Mutating a minibinder against RuvC

The target was the crossover junction endodeoxyribonuclease RuvC from Methylorubrum extorquens.

Target sequence: MTTDVRILGIDPGLRRTGWGLITARGSKLSYLACGVVTSDGDLPLALRLRELHEGLTRIVTTYTPDEVSVEETFVNKDAQATLKLGHARAVALLVPALAGLPVAEYAANLVKKTVAGNGHAEKVQIQAMVKFLLPKAEFKLADAADALAIAITHASHRGAIALDRRHAVAAGGGPGAARIAAALARLDR

Starting binder sequence: DPTEMILRILIQRLKNAAEEFLKAVRATDSADLIEAAVLELAVNISFIQNSLEKLDREAETHPPSEEAKRLARELRRKIEAVKREAKALFQ

Modelled complex:
Amino acid sequence: MTTDVRILGIDPGLRRTGWGLITARGSKLSYLACGVVTSDGDLPLALRLRELHEGLTRIVTTYTPDEVSVEETFVNKDAQATLKLGHARAVALLVPALAGLPVAEYAANLVKKTVAGNGHAEKVQIQAMVKFLLPKAEFKLADAADALAIAITHASHRGAIALDRRHAVAAGGGPGAARIAAALARLDR
Amino acid sequence: DPTEMILRILIQRLKNAAEEFLKAVRATDSADLIEAAVLELAVNISFIQNSLEKLDREAETHPPSEEAKRLARELRRKIEAVKREAKALFQ
Repeated sequence: MTTDVRILGIDPGLRRTGWGLITARGSKLSYLACGVVTSDGDLPLALRLRELHEGLTRIVTTYTPDEVSVEETFVNKDAQATLKLGHARAVALLVPALAGLPVAEYAANLVKKTVAGNGHAEKVQIQAMVKFLLPKAEFKLADAADALAIAITHASHRGAIALDRRHAVAAGGGPGAARIAAALARLDR
Repeated sequence: DPTEMILRILIQRLKNAAEEFLKAVRATDSADLIEAAVLELAVNISFIQNSLEKLDREAETHPPSEEAKRLARELRRKIEAVKREAKALFQ
């Protein structure tokens, strides 16, 4: 029995935070929505973070995702840009956590490798794959396309995450050979 | 050609999934971790097969280039090879 899972992808940024929402039914993906939450650059940092928090909270309450995926920060040589990204990322993690939602995090190169096969893939390749996989997607800004790519990445890896959680709780449960055989049978489906 | 680009990406995704599968299985004797690795491989193959099905439907109205046809055959052959190789590890 396969149920639809609503996955919210978040591409954190202080000025613009991209978000994208898909459903996954097994390996079949469908587009629901995408957009960008902005903050006013003329405001002090605390108020900009509040704007991001309020915007992301509206997204979570409006679309009721089941699982959330967020891109990890890559440290670069610009320390101020890294800090600003870190602040925005903290809000992107906090909002779904306060809503009791599971949050998974993905490195930028893993997102690119998953979506476009190459951890250094160019933006045009990412956008082409996002549009191919989600043909109804209407994104005007790269931030929203990147957020959809993050959601697609989670759809690909979420099964392993759920299995690891189950095994951590029920260590040593069930006959392992039978579970492996059942998993191998899925290759033929 | 967008179809050629997509097919090259899917071929690389299959190669990545197969490499990660082999690495994970060879690194452990844990049935739990082996099961997780097999399931992740299965999800990736299913994703790629669904994508091929989508491209087949699109080909009915947008005929693919000869290179795209070659890439699709290559991808189908590689999928079956990866399936056989994965099963052989547990015989």

All structures and outcomes described here were predicted by computation, not measured.

1. The first variant carried S51W, at a serine in the binder's second helix that rested against the target's Phe132. All told, it was predicted to bind far more weakly than the starting design, and it was dropped. The binder could not be placed reliably on the target, so there were no new contacts to interpret. The bulky indole may not have fitted where serine sat.

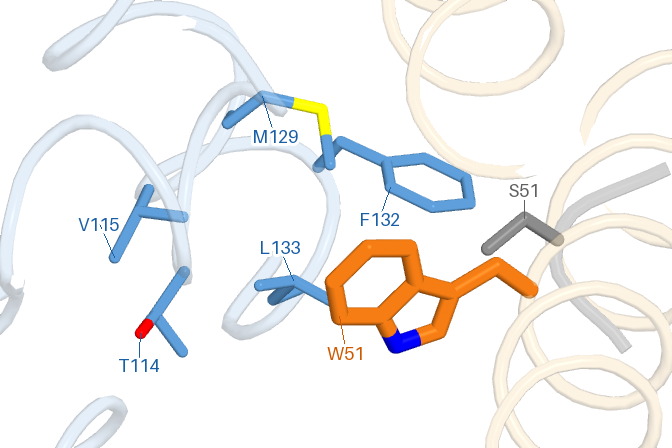
S51W, with the old side chain in gray, the new one in orange, and target residues including Met129, Phe132 and Leu133 in blue. Throughout, dashed lines are the polar contacts of just the one model drawn; a bond that most other predictions lack is treated as absent in the text.

2. E58M replaced a second-helix glutamate that only grazed the target's Phe132. With this mutation, predicted affinity held about steady, so the starting design stayed. Methionine lay more fully against the aromatic ring, but that extra nonpolar contact apparently added little.

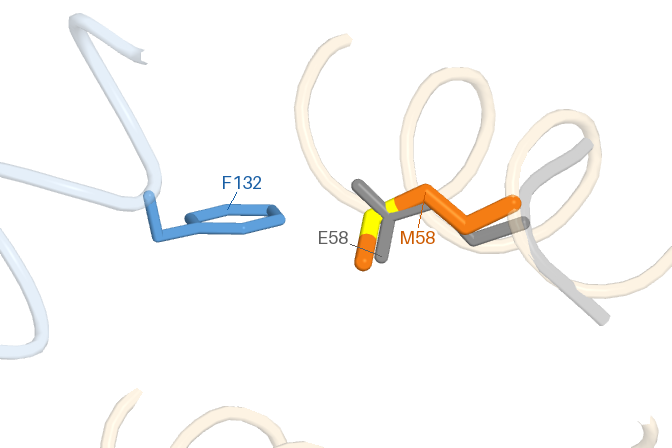
E58M beside the target's Phe132.

3. N16E+N50R changed two binder asparagines. Asn16, in the first helix, touched the target's Lys113 and hydrogen-bonded to its Gly117 backbone, while Asn50, in the second, brushed its Ser27 and Lys28. Modelled binding was essentially preserved, and the pair was not kept. Glu16 lost the hydrogen bond, whereas Arg50 settled against Ser27. Contacts elsewhere came and went, so gains and losses may have cancelled.

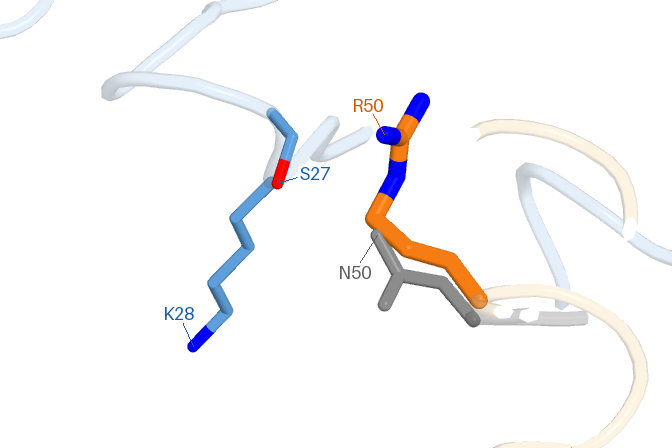
N50R with the target's Ser27 and Lys28.

4. E20D+K54Q altered a first-helix glutamate that formed a salt bridge with the target's Lys113 and a second-helix lysine that leaned on its Phe132. Bearing these substitutions, the binder was predicted to bind more strongly and became the best design so far. The shorter Asp20 kept the salt bridge, and Gln54 stayed against Phe132 while hydrogen-bonding to its backbone. The binder's Asn50 also gained a hydrogen bond to the target's Ser27. These polar contacts may have helped, though neither mutation was tested alone.

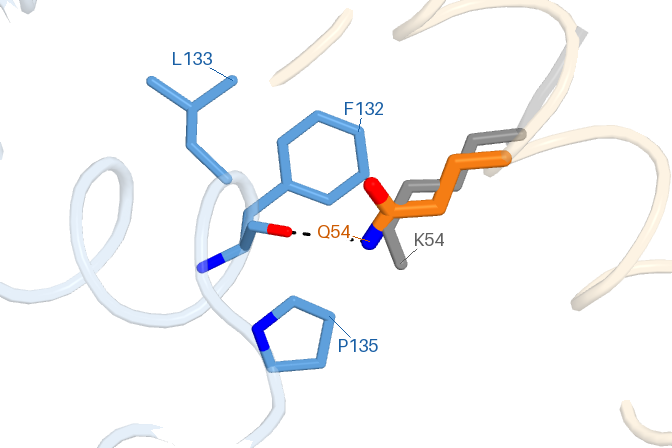
K54Q with the target's Phe132, Leu133 and Pro135.

5. I6K+E40H replaced a first-helix isoleucine nestled against the target's Met129 and Phe132, and a second-helix glutamate hydrogen-bonded to its His157. Overall, this variant was computed to bind more weakly than the best design so far and was set aside. Lys6 kept Phe132 but lost Met129, while His40 touched His157 and bonded to the target's Ser156 backbone. Placing a charge on a nonpolar patch was a plausible cost, although His40 could also have contributed.

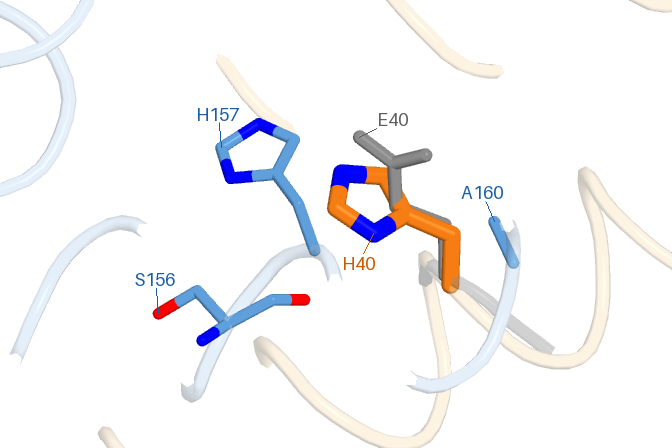
E40H with the target's Ser156, His157 and Ala160.

6. In D32Q+E35W+A86L, the first two mutations removed second-helix acids that both formed salt bridges with the target's Arg179. Asp32 also hydrogen-bonded to the target's His167, Glu35 touched its Leu163, and Ala86, in the binder's third helix, skimmed its Leu184 and Leu187. Expected affinity held roughly level, and the variant was not adopted. The binder shifted on the target and both salt bridges vanished. Gln32 still met His167, Trp35 hardly reached Leu163, and Leu86 found no stable partner. The salt bridges thus seemed dispensable, at least in this altered pose.

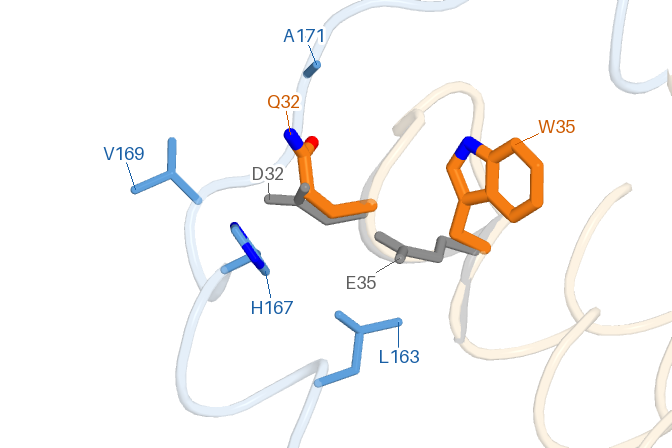
D32Q+E35W, with the old binder laid onto the new pose, near the target's Leu163, His167, Val169 and Ala171.

7. V43L+S51V enlarged two residues in the binder's second helix. Val43 lay at the fringe of the target's Ser27, Ala155 and Ser156, and Ser51 sat against its Phe132. Predicted binding was impaired, and the pair was discarded. Leu43 made only glancing contacts, and Val51 still touched Phe132, so the contacts did not explain the loss. Given the result with tryptophan, crowding by the branched valine was one possibility.

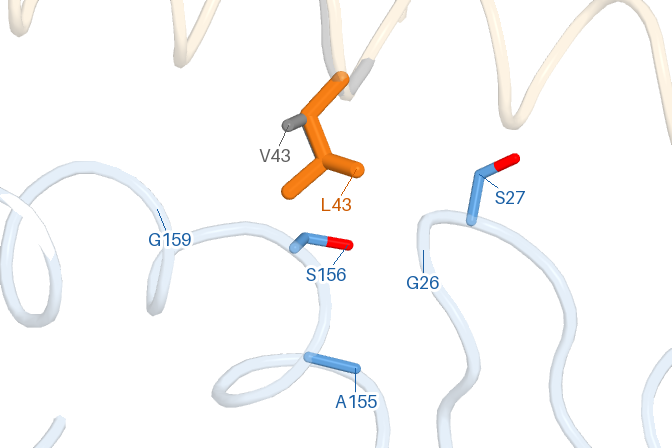
V43L with the target's Gly26, Ser27, Ala155, Ser156 and Gly159.

8. R13L+Q54K replaced a first-helix arginine that touched the target's Thr114 and hydrogen-bonded to its backbone, along with the glutamine bonded to the target's Phe132 backbone. So substituted, the binder was predicted to bind with about the same strength, and neither mutation was kept. Both hydrogen bonds disappeared, but Lys54 stayed against Phe132, Leu13 met the target's Gly117, and the binder's Met5 reached the target's Gln125. The new packing may have offset the lost bonds.

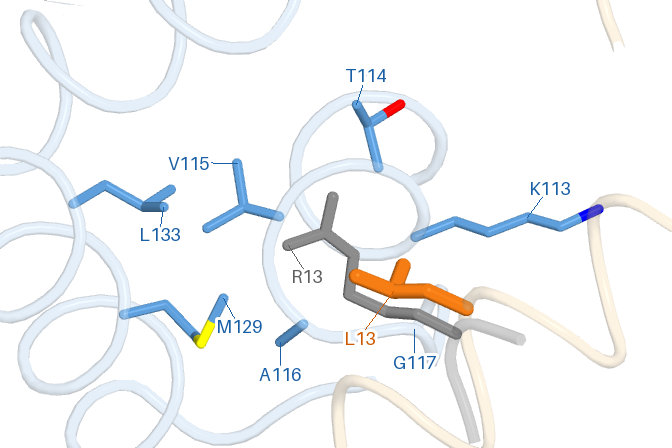
R13L with target residues including Lys113, Thr114 and Gly117.

9. D32N+V43N+N44Y lay along the binder's second helix. Asp32 engaged the target's His167 and Arg179, while Val43 and Asn44 made only light contact around its Ser156. On balance, the variant bound no differently in the model and was passed over. Asn32 traded the Arg179 salt bridge for a hydrogen bond, Asn43 bonded to the Ser156 backbone, and Tyr44 lay against Ser156 and bonded to the target's His157. Polar groups must shed water to pair up, which may be why the new bonds brought no net gain.

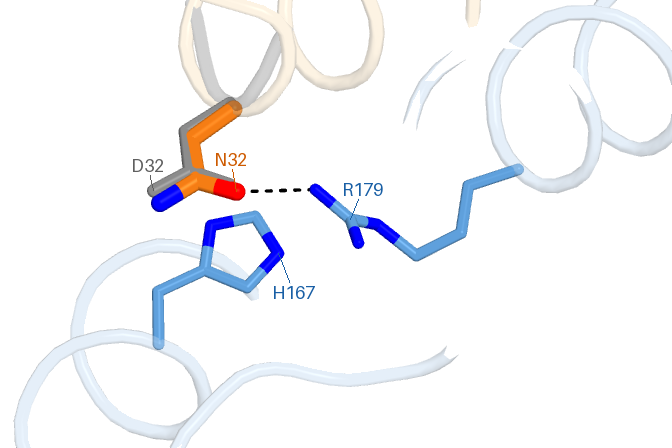
D32N with the target's His167 and Arg179.

10. F90M exchanged a third-helix phenylalanine that covered the target's Ile180 and Leu184. With methionine there, computed affinity stayed about level, and phenylalanine was retained. Met90 reached the same two residues, suggesting that a flexible hydrophobic chain served this patch about as well as a ring.

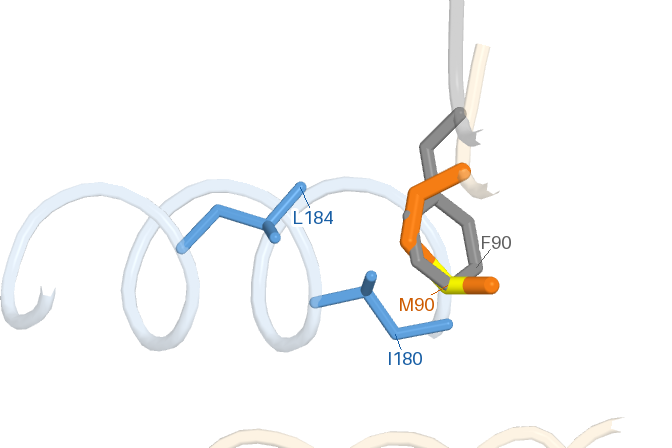
F90M with the target's Ile180 and Leu184.

11. S51L changed only the binder serine next to the target's Phe132. Binding under this mutation was predicted to be severely impaired, and it was rejected. Leu51 touched both Phe132 and the neighbouring Leu133, but hydrogen bonds to the target's Ser27, His157 and His167 were lost elsewhere. A larger side chain here probably kept the helix from seating properly, a reading that also fitted the tryptophan and valine variants.

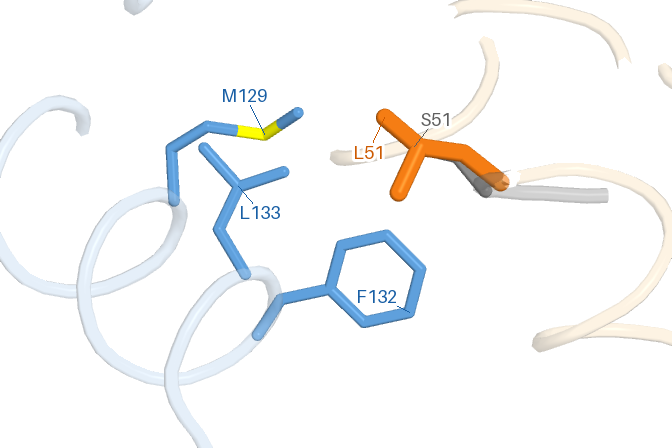
S51L with the target's Met129, Phe132 and Leu133.

12. F47Q replaced a second-helix phenylalanine that rested on Leu29, in a strand of the target. Bearing this substitution, the binder was expected to bind more strongly, and it became the best design so far. Gln47 lay against the target's Ser27 and hydrogen-bonded to its Ser156. An amide, able both to donate and to accept hydrogen bonds, likely suited these serines better than a nonpolar ring did.

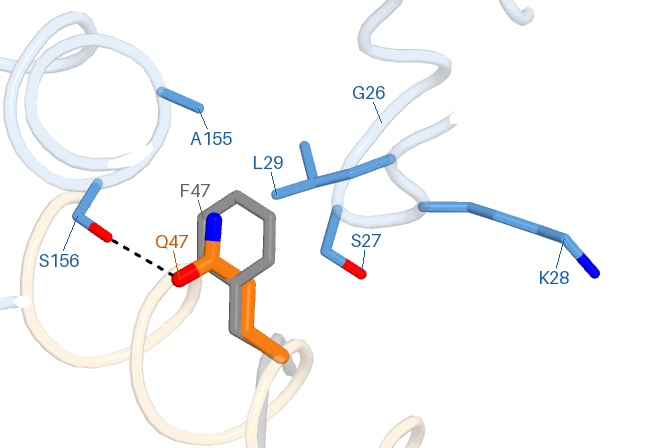
F47Q with target residues including Ser27, Leu29 and Ser156.

13. K15E reversed the charge of a first-helix lysine that had no lasting contact with the target. All told, the variant was predicted to bind much as before and was not carried forward. Glu15 made no lasting contact either, so the charge here probably mattered little to the interface.

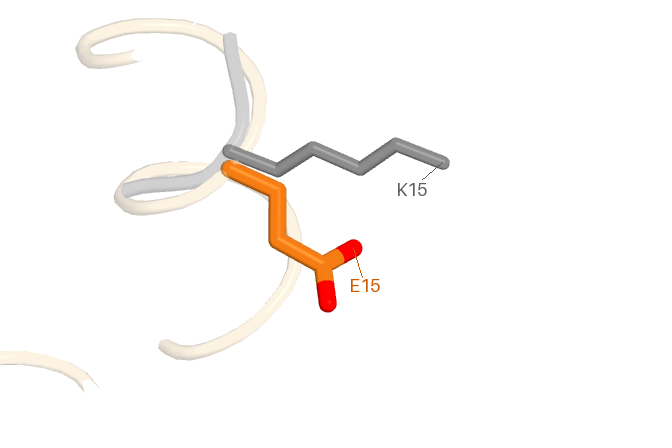
K15E, with no target residue close enough to be drawn.

14. R13S shortened the binder arginine that hydrogen-bonded to the target's Thr114 backbone. With serine in its place, predicted affinity fell, so arginine stayed. Ser13 merely skimmed the target's Lys113, Thr114 and Gly117. Leucine had also given up the hydrogen bond in R13L+Q54K, but had made firmer contact with Gly117. Serine was perhaps too short to offer either interaction.

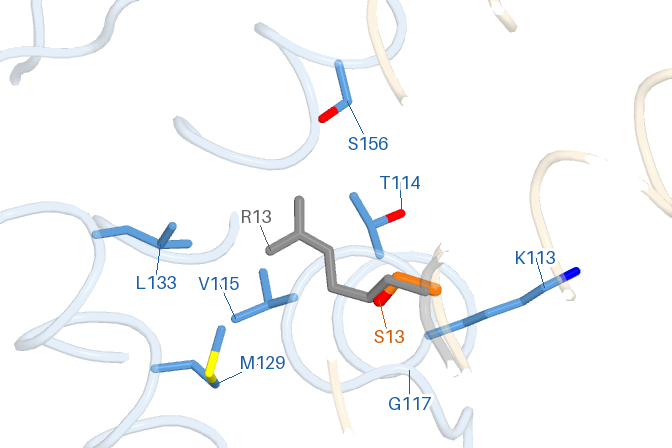
R13S with target residues including Lys113, Thr114 and Gly117.

15. E40Q+V43Y+N50Q changed three residues of the binder's second helix. Glu40 hydrogen-bonded to the target's His157, Val43 sat loosely by its Ser27, Ala155 and Ser156, and Asn50 bonded to the side chain and backbone of Ser27. Modelled binding was improved, making this the best design so far. Tyr43 spread across the target's Gly26, Ser27 and Ser156 and hydrogen-bonded to the Ala155 backbone. Gln40 bonded to the Ser156 backbone, Gln50 kept the bonds to Ser27, and the binder's Gln47 switched its bond from Ser156 to the Ser27 backbone. Tyrosine may have filled space that valine left open, but the gain could be assigned only to the three together.

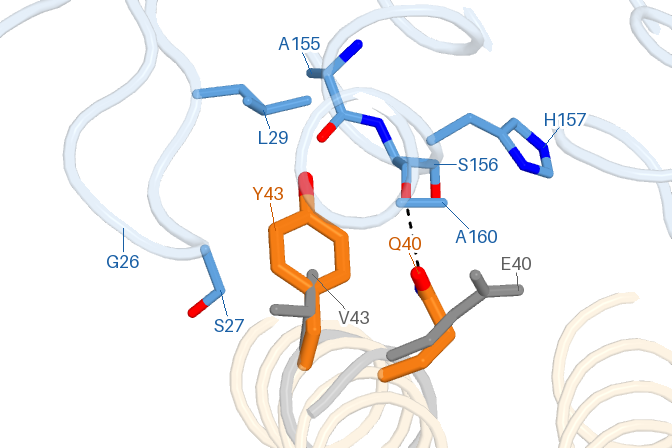
V43Y+E40Q with target residues including Gly26, Ser27, Ala155, Ser156 and His157.

16. I9Y+Q54I replaced a first-helix isoleucine tucked against the target's Ala116 and Met129, and the glutamine bonded to its Phe132 backbone. Carrying both, the binder was predicted to bind far less strongly, and they were dropped. Tyr9 kept Ala116 but lost Met129, and Ile54, whose side chain cannot hydrogen-bond, scarcely reached Phe132. The binder's Ile6 also left Met129, and its Arg13 lost the bond to the target's Thr114. The large ring may have displaced the first helix, though its effect could not be separated from that of Ile54.

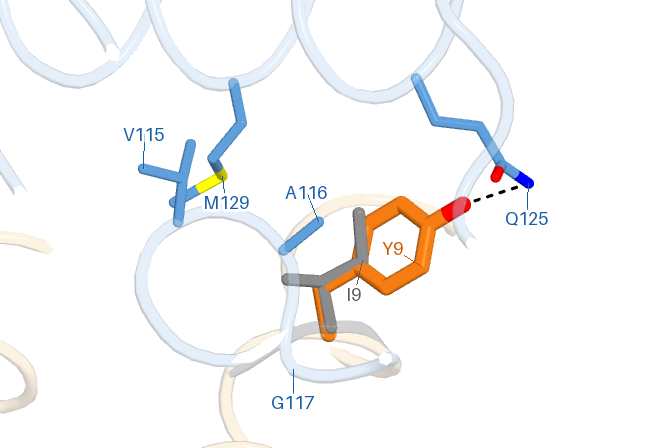
I9Y with target residues including Ala116, Gln125 and Met129.

17. D32E+K87L altered two charged binder residues. Asp32 touched the target's His167 and paired with its Arg179, while Lys87, in the third helix, touched its Leu187 and paired with its Asp188. Taken together, the mutations left predicted binding about the same and were not kept. Glu32 made no persistent contact, and Leu87 lay against the target's Leu184 and Asp188. Nonpolar contact may have made up for the lost salt bridges.

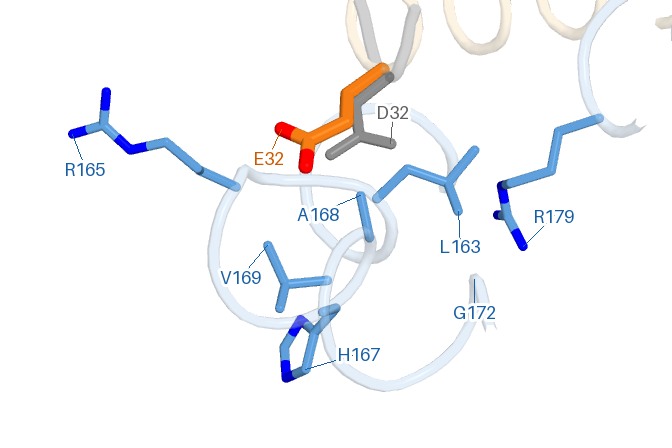
D32E with target residues including Leu163, His167 and Arg179.

The best design overall was variant 15, which carried E20D+E40Q+V43Y+F47Q+N50Q+K54Q. Its interface was modelled with confidence, and it was predicted to bind far more strongly than the starting design.

Its sequence: DPTEMILRILIQRLKNAAEDFLKAVRATDSADLIEAAVLQLAYNISQIQQSLEQLDREAETHPPSEEAKRLARELRRKIEAVKREAKALFQ

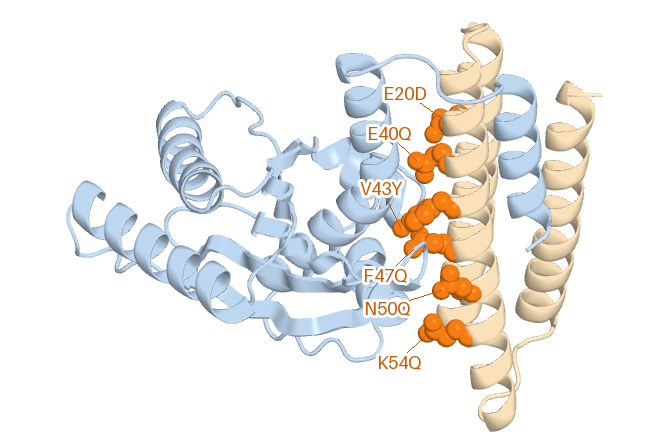
The whole final complex, with the target in pale blue, the binder in pale orange and the side chains that differ from the start as orange spheres.

Around the target's Met129 and Phe132, the predictions favored aliphatic side chains at binder positions 6 and 9, where the best design kept isoleucine, and a small serine at 51. Gln54 added a backbone hydrogen bond there, although lysine was tolerated alongside R13L. Position 13 appeared to need enough length to reach the target's Thr114 or Gly117, and an acid at 20 paired with its Lys113.

Near the target's Ser27, Ala155 and Ser156, the predictions favored neutral hydrogen-bonding side chains on the binder. The clearest case was glutamine at 47, while tyrosine at 43 and glutamines at 40 and 50 were supported as a group. The target's Ile180, Ala183, Leu184 and Leu187 were covered by the binder's hydrophobic Ile34, Val38, Leu39, Leu41 and Phe90. Of these, only position 90 was varied, and it accepted methionine.

Above all, the predictions argued against bulk at binder position 51. They also disfavored serine at 13 and, with less certainty because these came in pairs, a charge at 6, a large ring at 9 and isoleucine at 54. Variants at 15, 32, 35, 58 and 87 changed predicted binding little, even when contacts were gained or salt bridges lost.